# Nanobody substitutions against a bacterial helix-turn-helix domain

The target, a bacterial helix-turn-helix domain protein: MTTHRKRTNTDVRAEKDALYADLERGALTLGQATRRMRKIIGVSQAEYATQILKIYPRVLMAIENDRGNPTLETLEKVAKPFGLKVAFVREKPETREGEQ

The starting binder, a nanobody: QVQLQESGGGLVQAGGSLRLSCTYSGQISRLTVFGWFRQAPGKERETVATILTIVDFPQYADAVKGRFTISRDNAKDTVYLEMNSLKPEDTAVYYCASYVIRPGQPPKFNWGQGTQVTVSS

A model of the two together, with the target as the first chain:
């Protein structure tokens, strides 16, 4: 008997919604977000890079580890399967002034 | 095993539109890719569009980008190809197909029967 339950489309939607919520609150680095996207799909780095993103696996590995210097084009490829764009976000204000 | 049934082909004038439908049944996996392929007389079968079902991510051949749209309606177990601005060069038998992404293995396709699209001048 396996402890791993079979994932469904409803499970994937919930995982995508959680990802988008975390992105909106600024909780994830690019590498953390990229790894989450791959885990939601449920493939290895090699499969994700070659069959879905069309980038070299070493480039994906570097991105997932918050390393390297990927091009904008590469980051746009990473964003595309999840309907995302590369853009600037405002850093959240320092909480010290309003801290209770 | 996935079974596929195409419909919606026909004769249309250049500049016109058609929507093809592919109804599927049987077990699909999270890594199932659906696609539309076409074969014109005397030519090799070629990819037109694919969609990765888990995230509904479409990809298109260069020749059809901006004119064709692949989509999936999970509630109806149907994949669509909306074809706009049709050209005589788009004349072919259109096939629905599916495969599952597998580590280090070439795709193994399940094919539909095909539906004829003819675009007149």
């Amino acid at each position: 008997m396996t402890t791993h339950r079979k994932r469904t489309n409803t499970d994937v939607r919930a995982e995508k919604d959680a990802l988008y919520a975390d992105l909106e609150r600024g909780a994830l680095t690019l590498g953390q977000a990229t790894r989450r996207m791959r885990k939601i799909i449920g493939v290895s780095q090699a499969e994700y890079a070659t069959q879905i993103l069309k980038i070299y696996p070493r480039v994906l590995m570097a991105i997932e580890n918050d390393r390297g210097n990927p091009t904008l084009e590469t980051l746009e490829k990473v964003a595309k399967p999840f309907g995302l764009k590369v853009a600037f976000v405002r850093e959240k204000p320092e909480t010290r002034e309003g801290e209770q | 095993q996935v079974q596929l049934q195409e419909s919606g082909g026909g004769l249309v004038q250049a500049g016109g539109s058609l929507r093809l439908s592919c109804t599927y049944s049987g077990q699909i996996s999270r890594l199932t890719v659906f696609g539309w392929f076409r074969q014109a007389p005397g030519k090799e079968r070629e990819t037109v569009a694919t969609i990765l079902t888990i995230v509904d991510f479409p990809q298109y051949a260069d020749a059809v980008k901006g004119r064709f749209t692949i989509s999936r309606d999970n509630a109806k177990d149907t994949v669509y190809l909306e074809m706009n601005s049709l050209k005589p060069e788009d004349t072919a038998v259109y096939y629905c197909a599916s495969y599952v992404i597998r580590p280090g293995q070439p795709p193994k396709f399940n094919w539909g029967q095909g539906t004829q699209v003819t675009v007149s001048s």

The site combines the target's hydrophobic Val12, Ile41, Val43, Ile52, Pro81 and Phe82 with its charged Arg7, Glu47 and Lys80. All three of the nanobody's binding loops, CDR1 to CDR3, reach it. Numbering is sequential along each chain rather than by an antibody scheme.

Every structure and outcome here is computed, so treat them as plausible but untested. Each design modifies the reference, the best sequence so far, and is compared with it.

## Design 1

What happens with isoleucine in place of Arg30, arginine in place of Phe57 and lysine in place of Pro103? Arg30 (CDR1) lies against the target's like-charged Arg7 and hydrogen-bonds to its Ile40 backbone. Phe57 (CDR2) meets target Ile52, Lys80 and Pro81, and Pro103 (CDR3) meets Glu47.

Result: The design comes out behind in the prediction, with no dependable placement on the target. Trading a ring for a positive charge near target Lys80 is one possible cause.

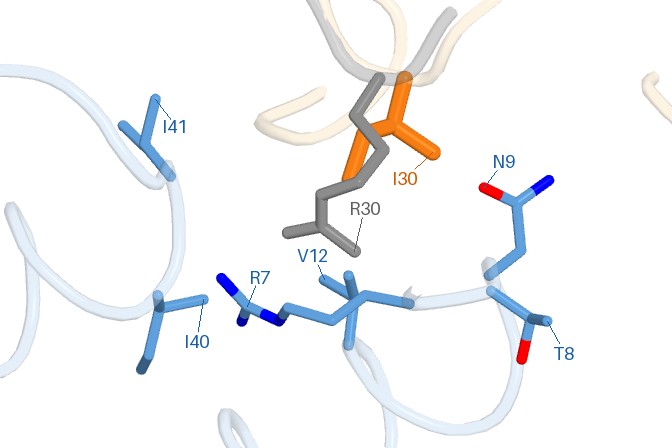
Isoleucine (orange) in place of Arg30 (gray), overlaid on the earlier design's pose, with target residues including Arg7 and Ile40 in blue. The close-ups each come from a single predicted structure, whose polar contacts are dashed; the discussion ignores those that don't recur across predictions.

## Design 2

What about leucine in place of Arg30, tyrosine in place of Phe57 and arginine in place of Pro103? The old residues again face target Arg7, the Ile52–Lys80–Pro81 patch and Glu47, respectively.

Result: This combination comes out ahead in the prediction and becomes the reference. Leu30 lies along target Arg7, Thr8, Asn9 and Val12, Tyr57 keeps the ring's contacts, and Arg103 grazes Ser44 and Glu47. Relief of the repulsion with Arg7 may contribute.

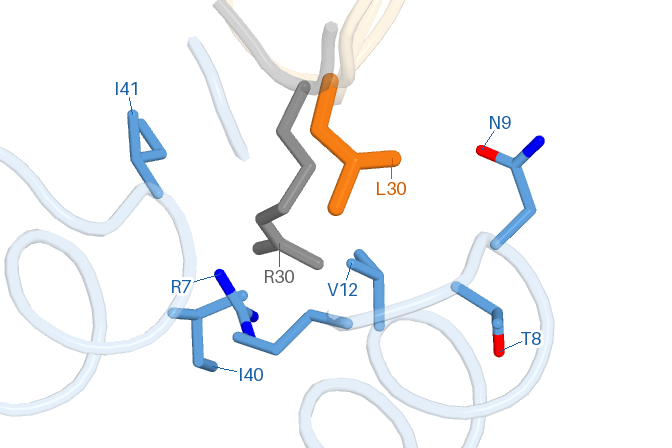
Leucine in place of Arg30, with target Arg7, Thr8, Asn9 and Val12.

## Design 3

What if two positions revert, with arginine in place of Leu30 and proline in place of Arg103? Leu30 covers target Arg7 to Asn9 and Val12, while Arg103 brushes Ser44 and Glu47.

Result: The reversal falls behind in the prediction. Arg30 regains its bond to the target's Ile40 backbone but loses leucine's packing, and Pro103 rests on Glu47. Leu30 and Arg103 evidently help as a pair, though their shares are unknown.

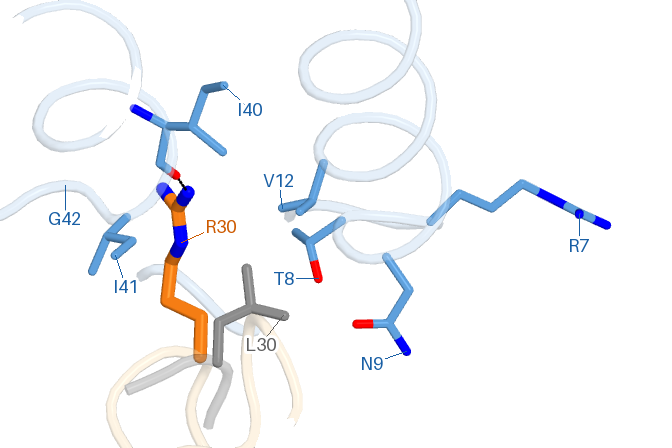
Arginine in place of Leu30, with target Arg7, Val12 and Ile40.

## Design 4

What follows from valine in place of Thr53 and threonine in place of Pro58? Neither CDR2 residue has a lasting contact with the target.

Result: The prediction puts this design ahead, making it the reference. The new residues make no lasting contact either, so the contacts do not explain the gain. A change in loop shape is conceivable.

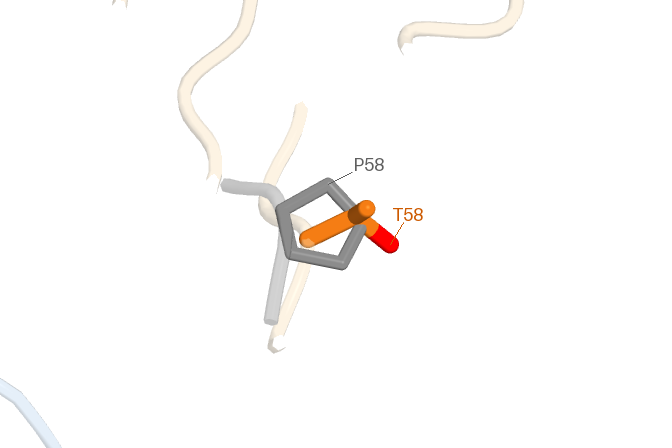
Threonine in place of Pro58, with no target residue near enough to show.

## Design 5

How does CDR2 respond to proline in place of Ile54 and serine in place of Tyr57? Ile54 rests on target Val12 and Ile41, and Tyr57 on Ile52, Lys80 and Pro81.

Result: It ends far behind in the prediction, without a reliable pose. Both substitutions probably remove useful hydrophobic surface, and proline may also distort the loop.

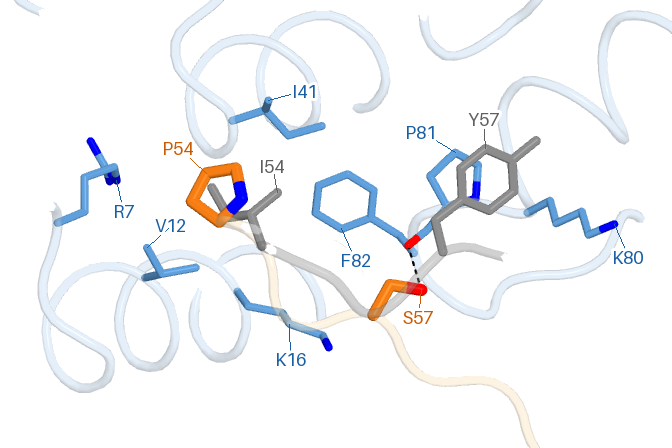
Proline and serine in place of Ile54 and Tyr57, with target Val12, Ile41, Lys80 and Pro81.

## Design 6

What about phenylalanine in place of Tyr99 and lysine in place of Arg103, both in CDR3? Tyr99 skims target Gln51, and in this reference Arg103 lies against Glu47.

Result: The two designs are about level in the prediction, so the reference stays. Phe99 still skims Gln51, while Lys103 packs against Glu47 and hydrogen-bonds to it through its own backbone. Keeping the ring and the positive charge likely preserves the fit.

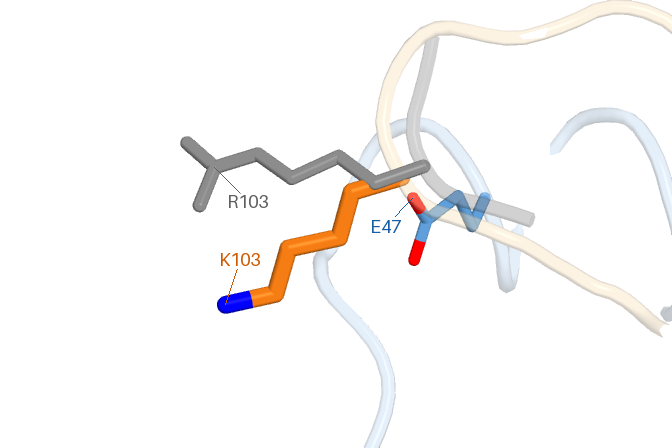
Lysine in place of Arg103, beside target Glu47.

## Design 7

What is the effect of phenylalanine in place of Leu52 and leucine in place of Thr58? The binder's Leu52 (CDR2) meets the target's Ile52, and Thr58 has no regular partner.

Result: In the prediction, this design trails by a wide margin. Phe52 still meets target Ile52, and Leu58 just reaches Lys80. No contact loss explains the drop, though the added bulk may crowd CDR2.

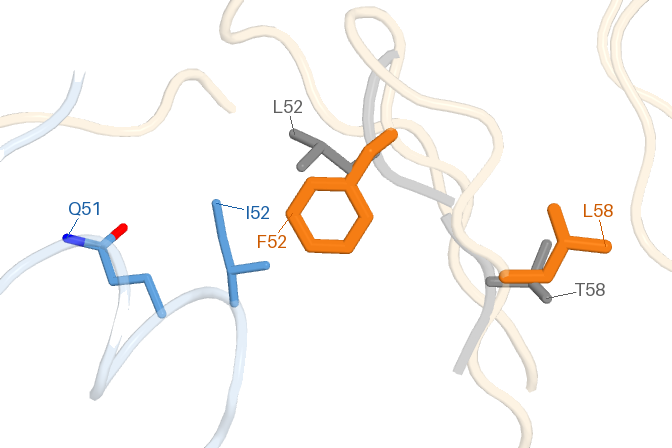
Phenylalanine and leucine in place of Leu52 and Thr58, with target Gln51 and Ile52.

## Design 8

What happens with isoleucine in place of Thr58 and leucine in place of Ile101? Thr58 stays off the target, while Ile101 (CDR3) sits against its Glu47 and Ile52.

Result: The pair comes out behind in the prediction. Ile58 makes no lasting contact, and Leu101 keeps target Ile52 but exchanges Glu47 for Gln51. Leucine's different branching may fit less well, or the cost may lie at position 58.

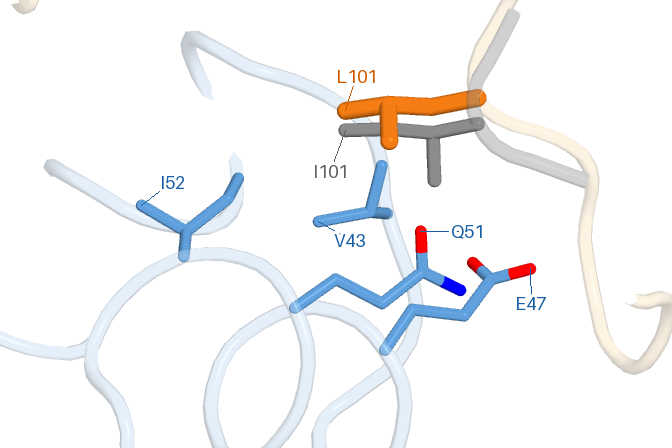
Leucine in place of Ile101, with target Glu47, Gln51 and Ile52.

## Design 9

What about isoleucine in place of Val55 and of Tyr99? Val55 (CDR2) nestles against target Ile41, Pro81 and Phe82, and Tyr99 lightly touches Gln51.

Result: The prediction leaves this design behind the reference. Ile55 keeps valine's partners, while Ile99 drifts out of contact. The extra carbon may be unwelcome at 55, or the ring at 99 may support CDR3.

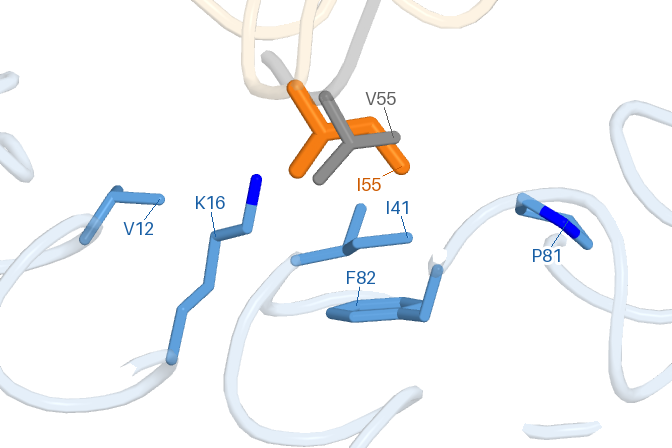
Isoleucine in place of Val55, with target Ile41, Pro81 and Phe82.

## Design 10

How does CDR3 take glutamate in place of Val100, lysine in place of Arg102 and tyrosine in place of Phe109? Only Arg102 reaches the target, brushing Glu47 and Gln51.

Result: The design comes out roughly even in the prediction and is not kept. Lys102 brushes the same residues and the other two stay clear, suggesting that these substitutions fall outside the core interface.

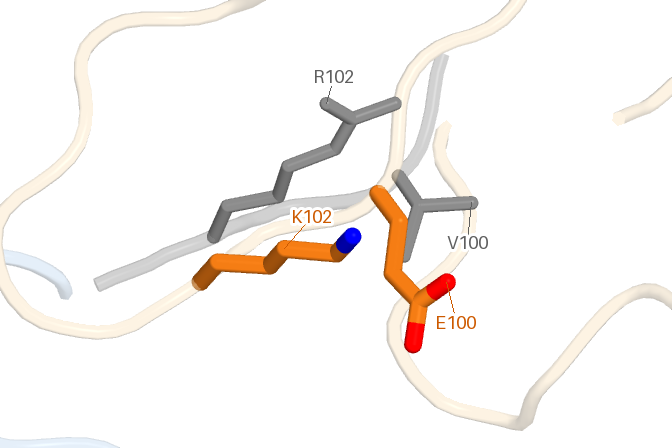
Lysine and glutamate in place of Arg102 and Val100, with no target residue within drawing range.

## Design 11

What follows from tryptophan in place of Tyr57 and aspartate in place of Gly104? Tyr57 covers target Ile52, Lys80 and Pro81, and the backbone of Gly104 (CDR3) hydrogen-bonds to Glu47.

Result: These substitutions land behind in the prediction. Trp57 keeps the same partners, but Asp104 loses the hydrogen bond, and binder Ile101 also slips off Glu47. Repulsion between the two acids is a likely contributor.

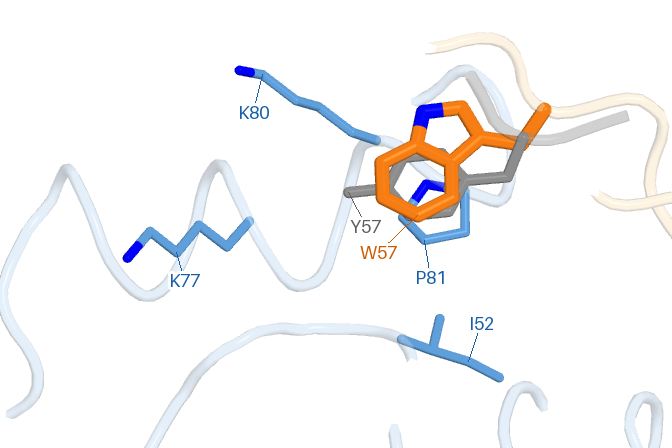
Tryptophan in place of Tyr57, with target Ile52, Lys80 and Pro81.

## Design 12

What about isoleucine in place of Leu52 and arginine in place of Tyr57? Both old residues touch the target's Ile52, and Tyr57 also touches Lys80 and Pro81.

Result: The design drops far behind in the prediction. Position 52 keeps its contact, but Arg57 gives up the ring's packing for a hydrogen bond to the target's Ile52 backbone. CDR1 gains bonds to target Asn9 while losing Arg7 and Val43, and binder Ile101 leaves Glu47. The new hydrogen bonds apparently cannot replace the lost packing.

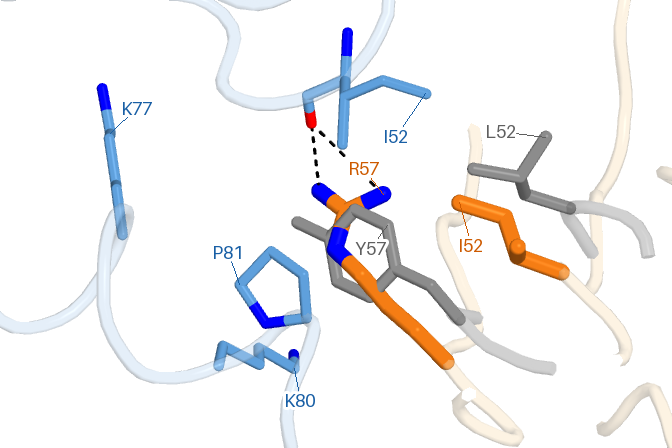
Arginine and isoleucine in place of Tyr57 and Leu52, with target Ile52, Lys80 and Pro81.

## Design 13

What happens with tyrosine in place of Leu31 and proline in place of Tyr57? Leu31 (CDR1) sits on target Ile41 and Val43, and Tyr57 on Ile52, Lys80 and Pro81.

Result: Far behind in the prediction, this design has no trustworthy pose. Tyrosine may be too bulky for its spot, and proline probably cannot cover what the aromatic ring did.

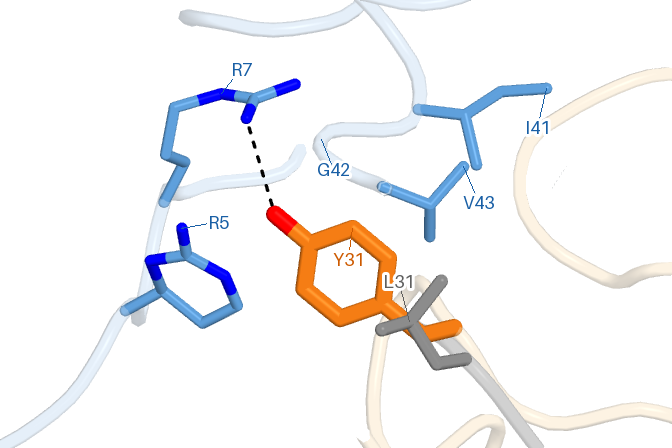
Tyrosine in place of Leu31, with target Ile41, Gly42 and Val43.

## Design 14

What is the effect of lysine in place of Leu31 and valine in place of Ile101? Leu31 contacts target Ile41 and Val43, while Ile101 contacts Glu47 and Ile52.

Result: The prediction places it a long way behind. Lys31 only skims target Ile41, Gly42 and Val43, and Val101 rests on Gln51 alone. A charge at one hydrophobic patch and a shorter side chain at another plausibly loosen both.

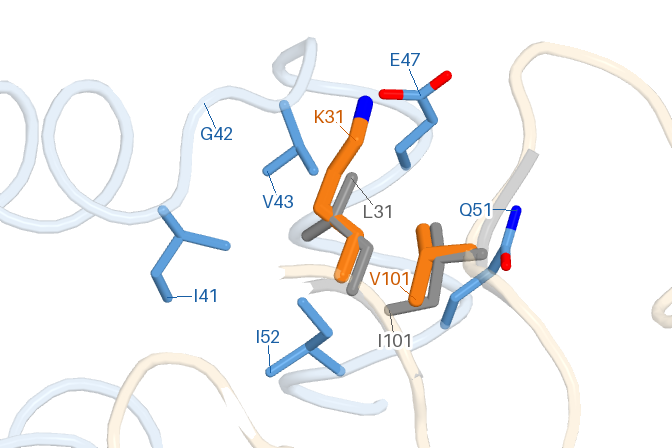
Valine and lysine in place of Ile101 and Leu31, with target Ile41, Val43, Gln51 and Ile52.

## Design 15

What about isoleucine in place of Val33 and phenylalanine in place of Tyr57? Val33 (CDR1) has no lasting target contact, and Tyr57 lies on target Ile52, Lys80 and Pro81.

Result: This design moves ahead in the prediction and becomes the reference. Ile33 just reaches target Gln51, and Phe57 keeps the ring's partners. Tyrosine's hydroxyl seems dispensable, but either substitution could supply the gain.

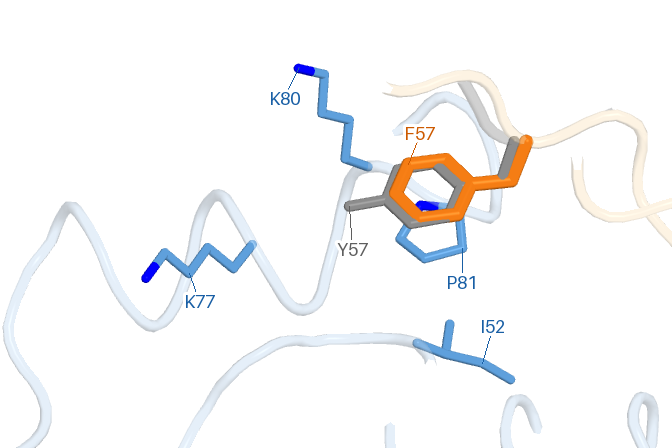
Phenylalanine in place of Tyr57, with target Ile52, Lys80 and Pro81.

## Design 16

What follows from valine in place of Leu31 and isoleucine in place of Arg102? Leu31 spans target Ile41 and Val43, and Arg102 grazes Glu47.

Result: It comes out far behind in the prediction. Val31 reaches only Ile41, while Ile102 still grazes Glu47. Binder Ile101 picks up target Val43, but Leu30 loses Thr8 and Val55 loses Ile41. Valine may be too short, letting neighboring contacts shift.

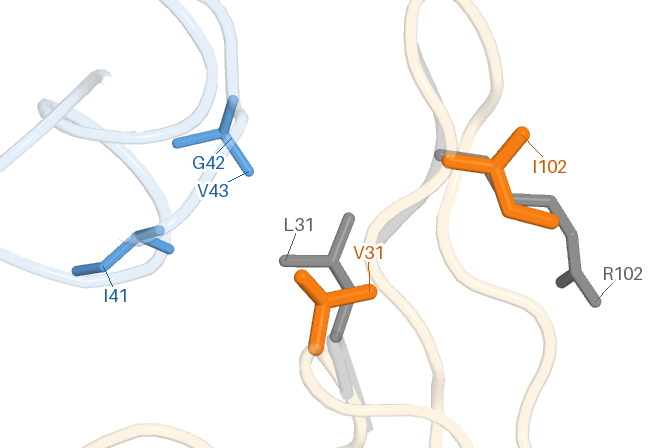
Valine and isoleucine in place of Leu31 and Arg102, with target Ile41 and Val43.

## Design 17

What happens with tryptophan in place of Leu31 and phenylalanine in place of Val55? Both old residues touch target Ile41, with Leu31 also on Val43 and Val55 on Pro81 and Phe82.

Result: The reference stays far ahead in the prediction, and the new design finds no convincing pose. Two large rings around target Ile41 probably overfill the space.

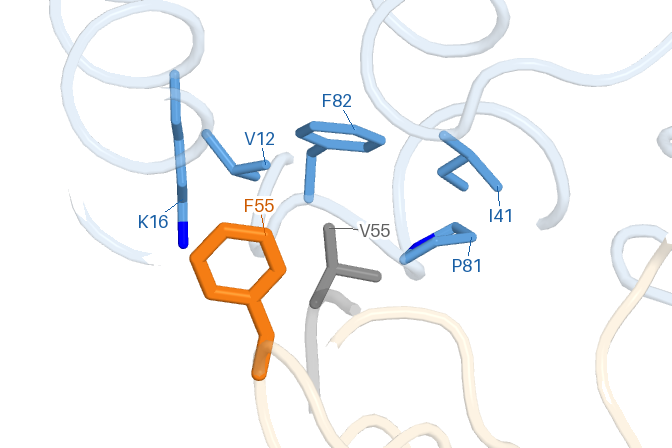
Phenylalanine in place of Val55, with target Ile41, Pro81 and Phe82.

## What this target wants

Design 15 is the best overall, far ahead of the start in the prediction and with a confidently modelled interface. It carries Leu30, Ile33, Val53, Thr58 and Arg103, with Phe57 restored.

Its sequence: QVQLQESGGGLVQAGGSLRLSCTYSGQISLLTIFGWFRQAPGKERETVATILVIVDFTQYADAVKGRFTISRDNAKDTVYLEMNSLKPEDTAVYYCASYVIRRGQPPKFNWGQGTQVTVSS

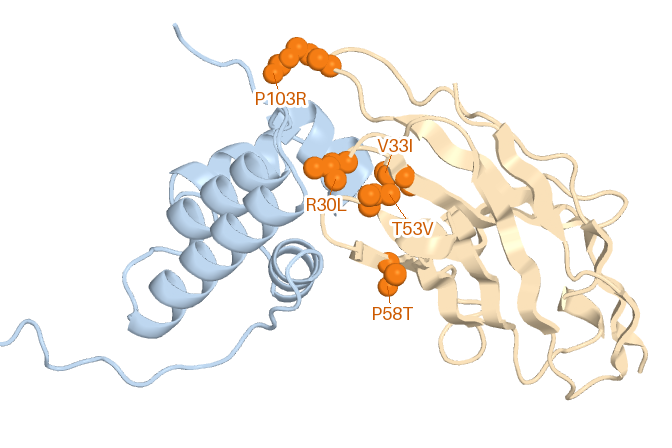
The final complex, with the target pale blue, the binder pale orange and side chains that differ from the start as orange spheres.

The predictions favor closely fitted hydrophobic side chains, although substitutions always come in groups, so single-position preferences are inferences. The binder's Leu31, Ile54 and Val55 surround target Ile41, while its Leu52, Phe57 and Ile101 gather on target Ile52. Position 31 appears to need leucine's size and shape, and position 57 a phenylalanine or tyrosine ring that also covers target Lys80 and Pro81.

At the edges, the predictions favor leucine at 30, near the target's Arg7 and Thr8, and arginine or lysine at 103 followed by Gly104, whose backbones can hydrogen-bond to target Glu47. Val53 and Thr58 are favored together despite making no lasting contact.

They argue against large rings at 31, 52 or 55, shorter side chains at 31 or 101, proline at 54 or 57, positive charge at 31 or 57, and an acid beside target Glu47.